A phenylalanine near the end of the target's tail lies between the two helices of a 79-residue minibinder. The target, an HTH-like domain-containing protein from Actinomycetes, also meets the binder with its own helices. Every structure and outcome here reflects how a prediction model sees the interface, and none comes from an experiment.

Target sequence: MTLAKYELIEAEKAHHKIARMCTWLEVSRSGYYEWRTRPASATAHRRALLAALVAEIFADSHETYGYRRVHAALARRGEHCSTELVRALMRVTSSEVVYEPTFA

Starting binder: QKPLEEVRKISKREIRENMEEVVRRTEEKIRRTKSEEEKERLRREAEEMLRQMNKALMIRLAKVTVIYEAAQEKARRNQ

Modelled complex:
Amino acid sequence: MTLAKYELIEAEKAHHKIARMCTWLEVSRSGYYEWRTRPASATAHRRALLAALVAEIFADSHETYGYRRVHAALARRGEHCSTELVRALMRVTSSEVVYEPTFA
Amino acid sequence: QKPLEEVRKISKREIRENMEEVVRRTEEKIRRTKSEEEKERLRREAEEMLRQMNKALMIRLAKVTVIYEAAQEKARRNQ
């Protein structure tokens, strides 16, 4: 879906060239830049912010916290939201380690 | 789901390649160092750097997943 693809490009523009992502996702660069002039959604921004905080807390716990402990940690940071939202955000948090090197 | 998974796959590959470079450079420094204490310091510093790279990727991918899924849901309701 084209609008969702634009959101993906905007979220990842610091990490990949916009032209490349437009090719990967089969959207035009002009379509992306026209879309970009629209106001951002406040609700989508807050949900992404909470997702980032959930992932941070989870990573700092060495991936051991469950959603109730993450929820408590969010509350200590002044972020008040339902436990159901935290549980949902925990599902999107990746637990896979990209690379675990050891040195000789 | 396919557009999101493609971006996740590419991002994970790129971070893995960067982490492998950190390991290679650290191993070279260790070989050139005679002090066992300094070798251990180099290992600990590299391990911390790699851990922070993993954490940053985890945070980044959680945000993009939530953004993409919200955009898909909004589009579905509007059709």
């Amino acid at each position: 879906m084209t609008l969702a693809k634009y959101e993906l490009i905007e979220a990842e523009k610091a990490h990949h060239k916009i032209a490349r992502m437009c090719t990967w996702l089969e959207v035009s660069r002009s379509g992306y830049y026209e879309w970009r002039t629209r106001p951002a959604s406040a609700t989508a921004h807050r949900r992404a912010l909470l997702a980032a905080l959930v992932a941070e807390i989870f990573a700092d716990s060495h991936e051991t916290y469950g959603y109730r402990r993450v929820h408590a940690a969010l509350a200590r940071r002044g972020e008040h939201c339902s436990t159901e939202l935290v549980r949902a955000l925990m599902r999107v948090t990746s637990s896979e380690v990209v690379y675990e090197p050891t040195f000789a | 789901q396919k557009p999101l998974e493609e971006v996740r796959k590419i991002s994970k590959r790129e971070i893995r390649e960067n982490m492998e470079e950190v390991v290679r450079r650290t191993e070279e420094k260790i070989r050139r160092t005679k002090s066992e204490e300094e070798k251990e310091r180099l290992r600990r510093e590299a391990e911390e750097m790699l851990r922070q790279m993993n954490k940053a990727l985890m945070i980044r991918l959680a945000k993009v997943t939530v953004i993409y899924e919200a955009a898909q849901e909004k589009a579905r309701r509007n059709q």

Each mutant is compared with the parent sequence, the best design so far. Mutations are always in the binder, and the residues they contact belong to the target.

## Position 71

What does Ala71→Asp do in helix 2? Predicted binding is weaker. Both side chains rest against the target's Ala4 and Glu7, but aspartate brings a negative charge close to Glu7, which probably repels it.

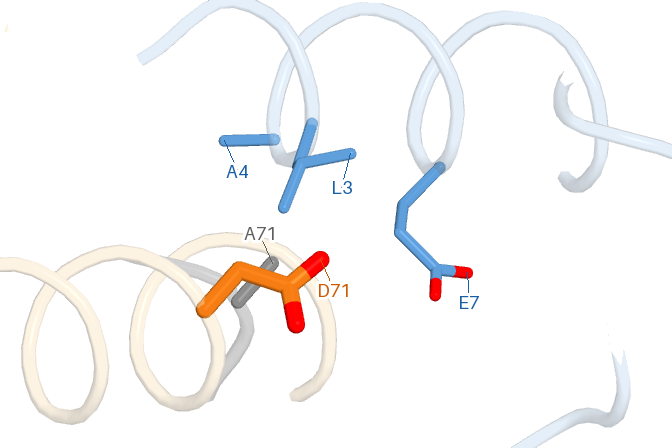
Ala71→Asp near Leu3, Ala4 and Glu7, with the old side chain gray, the new one orange and target residues blue. Each close-up shows one of several predicted models, with close polar atoms joined by dashes; the description keeps to bonds found in a majority of the models.

## Positions 12 and 16

How does Lys12→Glu + Arg16→Phe fare in helix 1? It brings a large predicted loss. In the parent sequence, Lys12 forms a salt bridge with Glu96 and Arg16 grazes Tyr99. The mutant cannot be placed reliably. Charge reversal opposite Glu96 is a plausible cause, though either mutation could contribute.

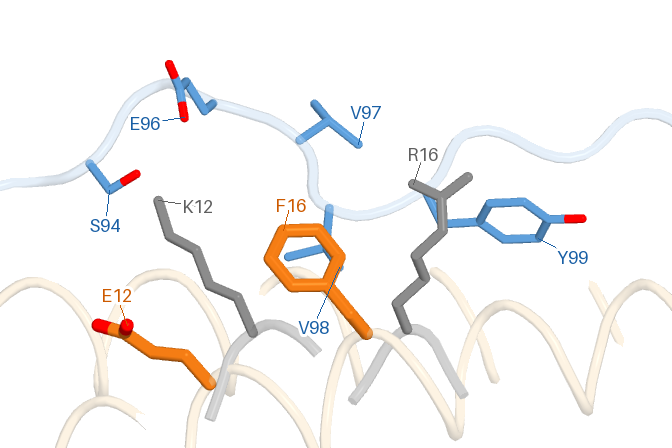
Lys12→Glu + Arg16→Phe, overlaid on the parent's pose, near target Glu96, Val98 and Tyr99.

## Positions 44 and 63

What follows from Arg44→Glu + Lys63→Pro? The mutant is far inferior by the score, and its placement is uncertain. Arg44 has no stable target partner to lose, whereas Lys63 lies against Ala52. Proline lacks a backbone NH for helical hydrogen bonding and may distort helix 2, although its effect is not isolated.

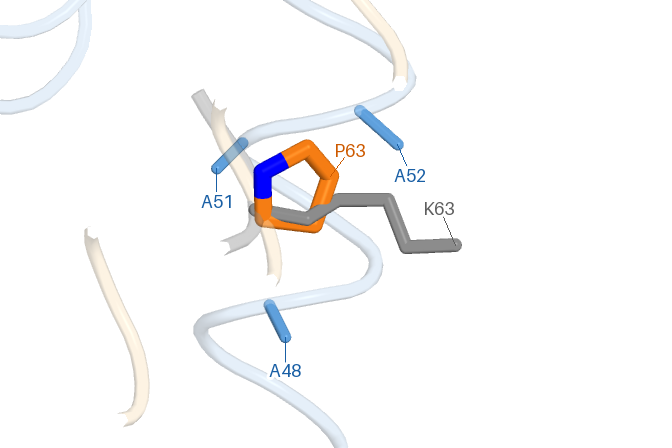
Lys63→Pro, overlaid on the parent's pose, near target Ala48, Ala51 and Ala52.

## Positions 8 and 62

How does Arg8→Glu + Ala62→Ile compare? It is a predicted loss. Residue 8 trades a faint touch on Ser94 for a salt bridge with Arg91, and residue 62 leaves Ala51 for Val54, Phe58 and Thr93. However, the binder's Lys12 and Lys55 lose their salt bridges, suggesting that the new contacts come at the expense of more useful ones.

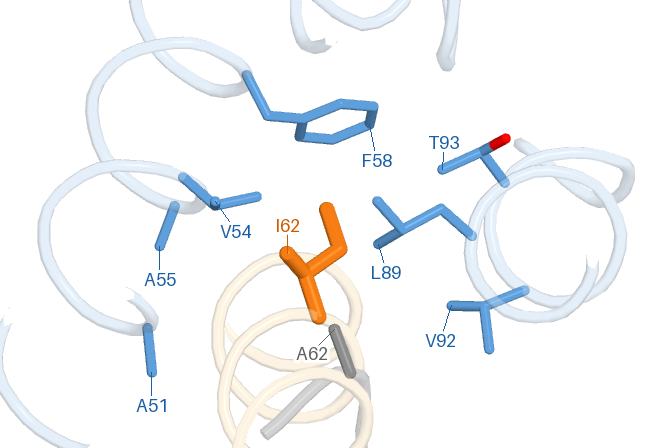
Ala62→Ile among target Ala51, Val54, Phe58 and Thr93.

## Positions 63 and 75

What happens with Lys63→Val + Ala75→Glu? Predicted binding is stronger, and both mutations are carried forward. Val63 keeps the contact with Ala52. Where Ala75 touches only Met1, Glu75 also reaches Leu3 and hydrogen-bonds to the backbone of Thr2, Leu3 and Ala4. Its carboxylate probably caps the free NH groups at the start of the target's first helix.

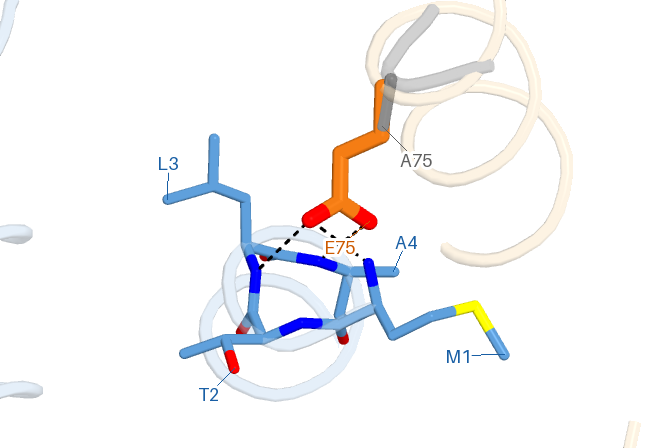
Ala75→Glu beside target Met1, Thr2, Leu3 and Ala4.

## Position 72

Does Gln72→Glu make a difference? Predicted binding is essentially unchanged, so the parent sequence stays. Glutamine skims Met1 and Ala4, while glutamate settles against Met1, a contact that apparently adds little.

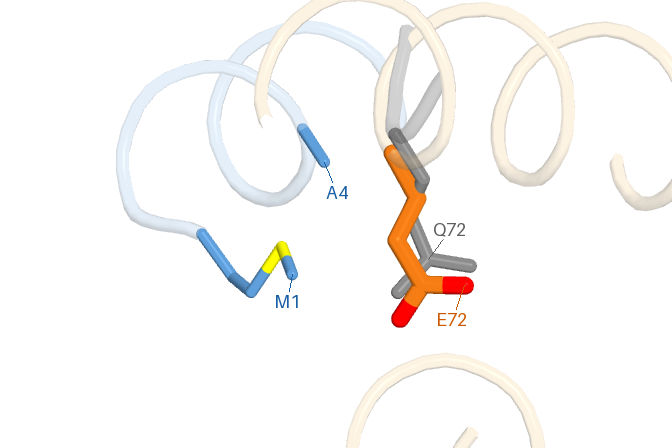
Gln72→Glu near target Met1 and Ala4.

## Positions 23 and 66

What is the effect of Val23→Ile + Val66→Trp? Predicted binding is much weaker. Residue 23 keeps Phe103 and exchanges Tyr99 for Pro101. Trp66 retains valine's partners, Arg47 and Ala51, and adds Leu85, Ala88 and Leu89. The bulky ring may crowd these target helices, though Ile23 could share the blame.

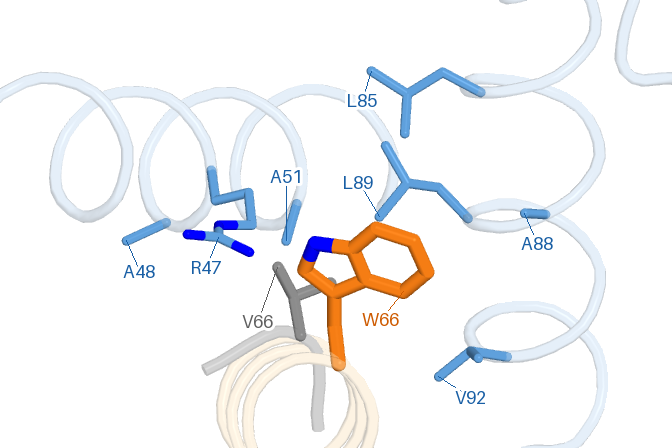
Val66→Trp among target Arg47, Ala51, Leu85, Ala88 and Leu89.

## Position 67

What comes of swapping isomers with Ile67→Leu? The result is a predicted gain, and Leu67 joins the parent sequence. The side chain keeps Ala48 but moves from Glu7 to Ala44. Leucine branches farther from the backbone, which may fit these small nonpolar residues better.

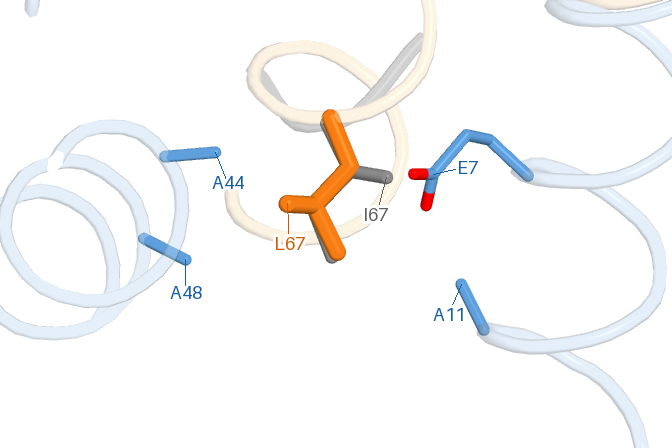
Ile67→Leu near target Glu7, Ala44 and Ala48.

## Positions 46 and 50

How does Ala46→Phe + Leu50→Val turn out? It is about level by the score and is not kept. Residue 46 extends from Phe103 to Tyr99 and Pro101 as well, while residue 50 keeps Pro101 and exchanges Phe103 for Tyr99. Enlarging one side chain and shrinking its neighbor seems merely to redistribute packing along the tail.

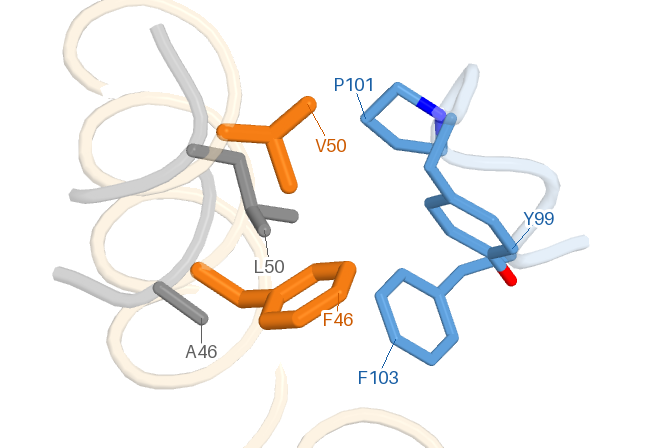
Ala46→Phe + Leu50→Val beside target Tyr99, Pro101 and Phe103.

## Positions 10 and 12

What about Ile10→Met + Lys12→Phe? A large predicted loss follows. Residue 10 keeps Trp24 and adds His16, while Phe12 leans on Tyr99 in place of lysine's salt bridge with Glu96. Both mutants lacking Lys12 fare badly, suggesting that its charge matters, but each carries a second mutation.

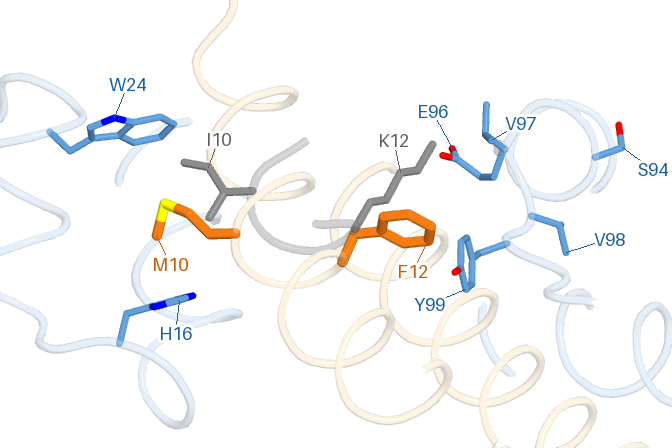
Ile10→Met + Lys12→Phe near target His16, Trp24, Glu96 and Tyr99.

## Position 16

What does Arg16→Leu do alone? It makes predicted binding far weaker. In the current parent sequence, Arg16 lies along Val98 and Tyr99 and hydrogen-bonds to the Val98 backbone. Leucine only brushes Tyr99, so arginine's reach and hydrogen bonding probably help hold the tail.

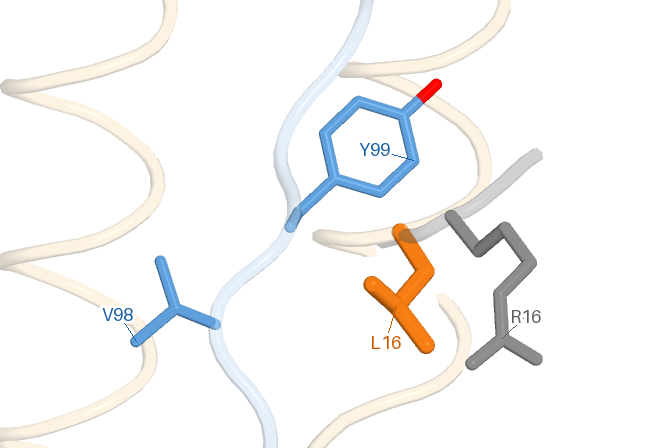
Arg16→Leu beside target Val98 and Tyr99.

## Positions 50 and 67

Where does Leu50→Pro + Leu67→Thr rank? By the score, it is far inferior. Residue 50 keeps Pro101 but loses Phe103, and residue 67 abandons Ala44 and Ala48 for Glu7. Reduced nonpolar packing and a proline within helix 2 may both contribute.

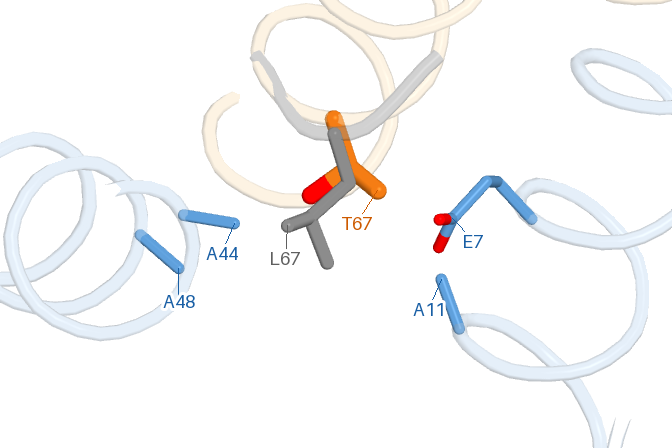
Leu67→Thr near target Glu7, Ala44 and Ala48.

## Positions 57 and 75

How does the design respond to Leu57→Ser + Glu75→Lys? Predicted binding weakens. Residue 57 loses Val98, and residue 75 loses its hold on Met1 through Ala4. Neither finds a lasting new partner. Lysine's side chain cannot accept backbone hydrogen bonds, which fits the capping idea, though Ser57 may also be costly.

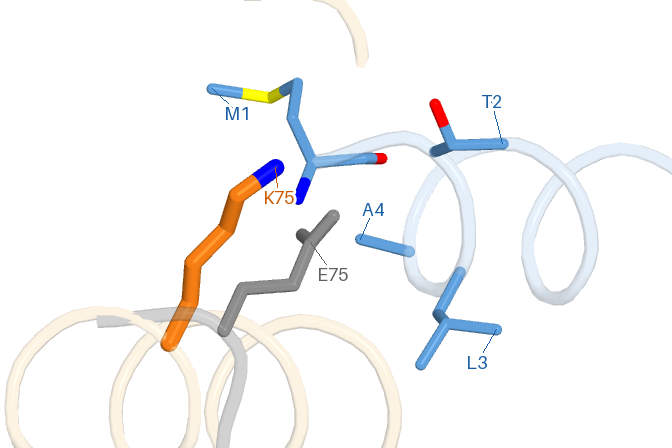
Glu75→Lys near target Met1, Thr2, Leu3 and Ala4.

## Position 55

What results from Lys55→Glu? The predicted loss is large. Lys55 lies against Glu56 and Ala59 and pairs with Asp60, whereas the mutant has no dependable predicted placement. This acidic patch probably repels another carboxylate.

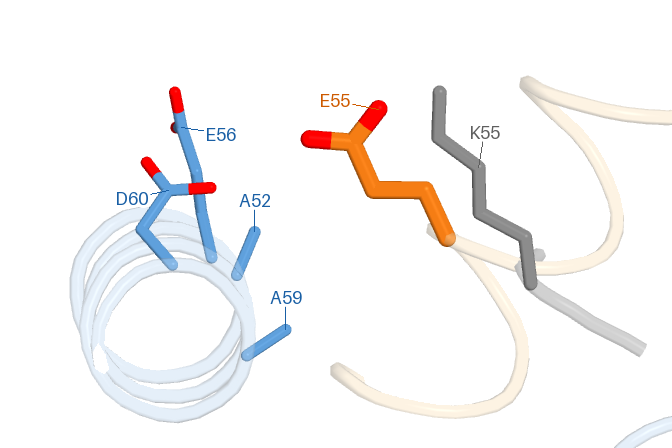
Lys55→Glu, overlaid on the parent's pose, near target Glu56, Ala59 and Asp60.

## Position 68

Does Tyr68→Trp change anything? Predicted binding holds about steady, and tyrosine stays. Both rings cover Ala4 and Leu8, and tryptophan's added contact with Lys5 brings no evident benefit.

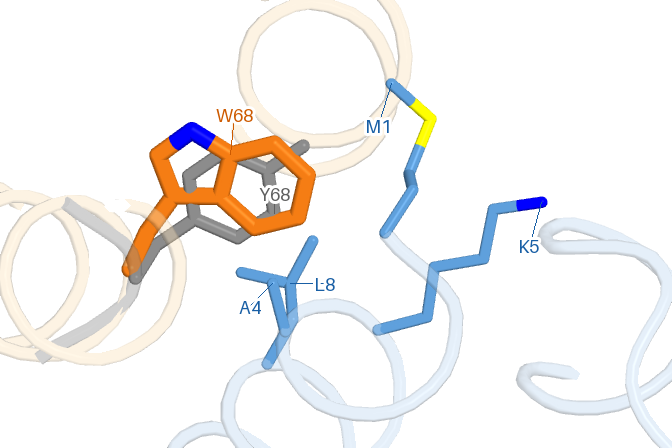
Tyr68→Trp beside target Ala4, Lys5 and Leu8.

## Positions 1 and 54

How does Gln1→Asn + Asn54→Arg fare? It is superior by the score and becomes the parent sequence. Residue 1 has no persistent target contact in either form. Asn54 only skirts Glu63 and Glu96 through Val98, but Arg54 forms salt bridges with Glu63 and Glu100 and hydrogen-bonds to the backbone of Val98 and Tyr99. These links plausibly explain the gain, although neither mutation is tested alone.

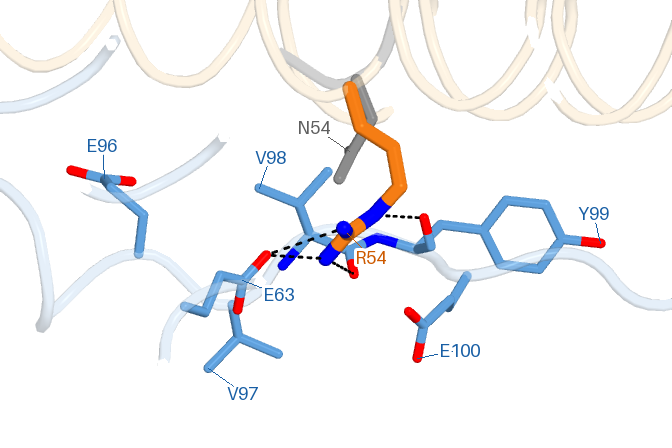
Asn54→Arg among target Glu63, Val98, Tyr99 and Glu100.

## Position 75

What happens when Glu75→Ala restores the starting residue? It gives a predicted loss, so glutamate stays. Alanine still touches Met1 but gives up Leu3 and the backbone hydrogen bonds. This single mutation isolates a contribution from Glu75 and supports the capping explanation.

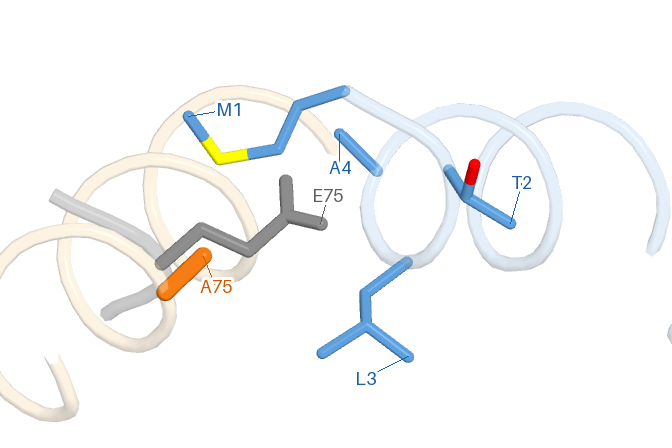
Glu75→Ala beside target Met1, Thr2, Leu3 and Ala4.

## The resulting design

The best design carries Gln1→Asn + Asn54→Arg + Lys63→Val + Ile67→Leu + Ala75→Glu, and its predicted binding is far stronger than that of the starting binder, with a confidently modelled interface.

Final binder: NKPLEEVRKISKREIRENMEEVVRRTEEKIRRTKSEEEKERLRREAEEMLRQMRKALMIRLAVVTVLYEAAQEKERRNQ

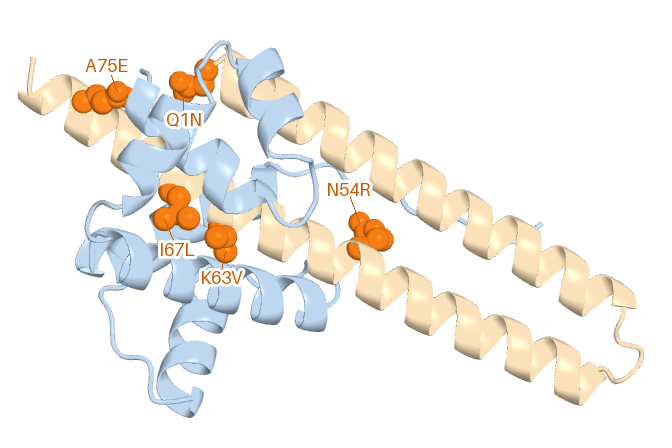
The final complex, with the target pale blue, the binder pale orange and side chains that differ from the start as orange spheres.

The predictions favor long, positively charged side chains facing the target's acidic residues and exposed tail backbone. The binder's Lys55 pairs with Glu56 and Asp60, and its Arg16 lies along Tyr99, both supported by single mutations. Paired mutations also point to Arg54 opposite the target's Glu63 and Glu100, and Lys12 opposite its Glu96. At binder position 75, glutamate is favored, apparently as a cap for the target's first helix.

Among nonpolar contacts, the predictions favor fit over bulk. Leucine at binder position 67 suits the target's Ala44 and Ala48, while the binder's Val23 and Leu50 hold Pro101 and Phe103, and either tyrosine or tryptophan serves at 68. They disfavor acidic residues at binder positions 55 and 71 and, less certainly, proline within helix 2 or larger side chains at 62 and 66.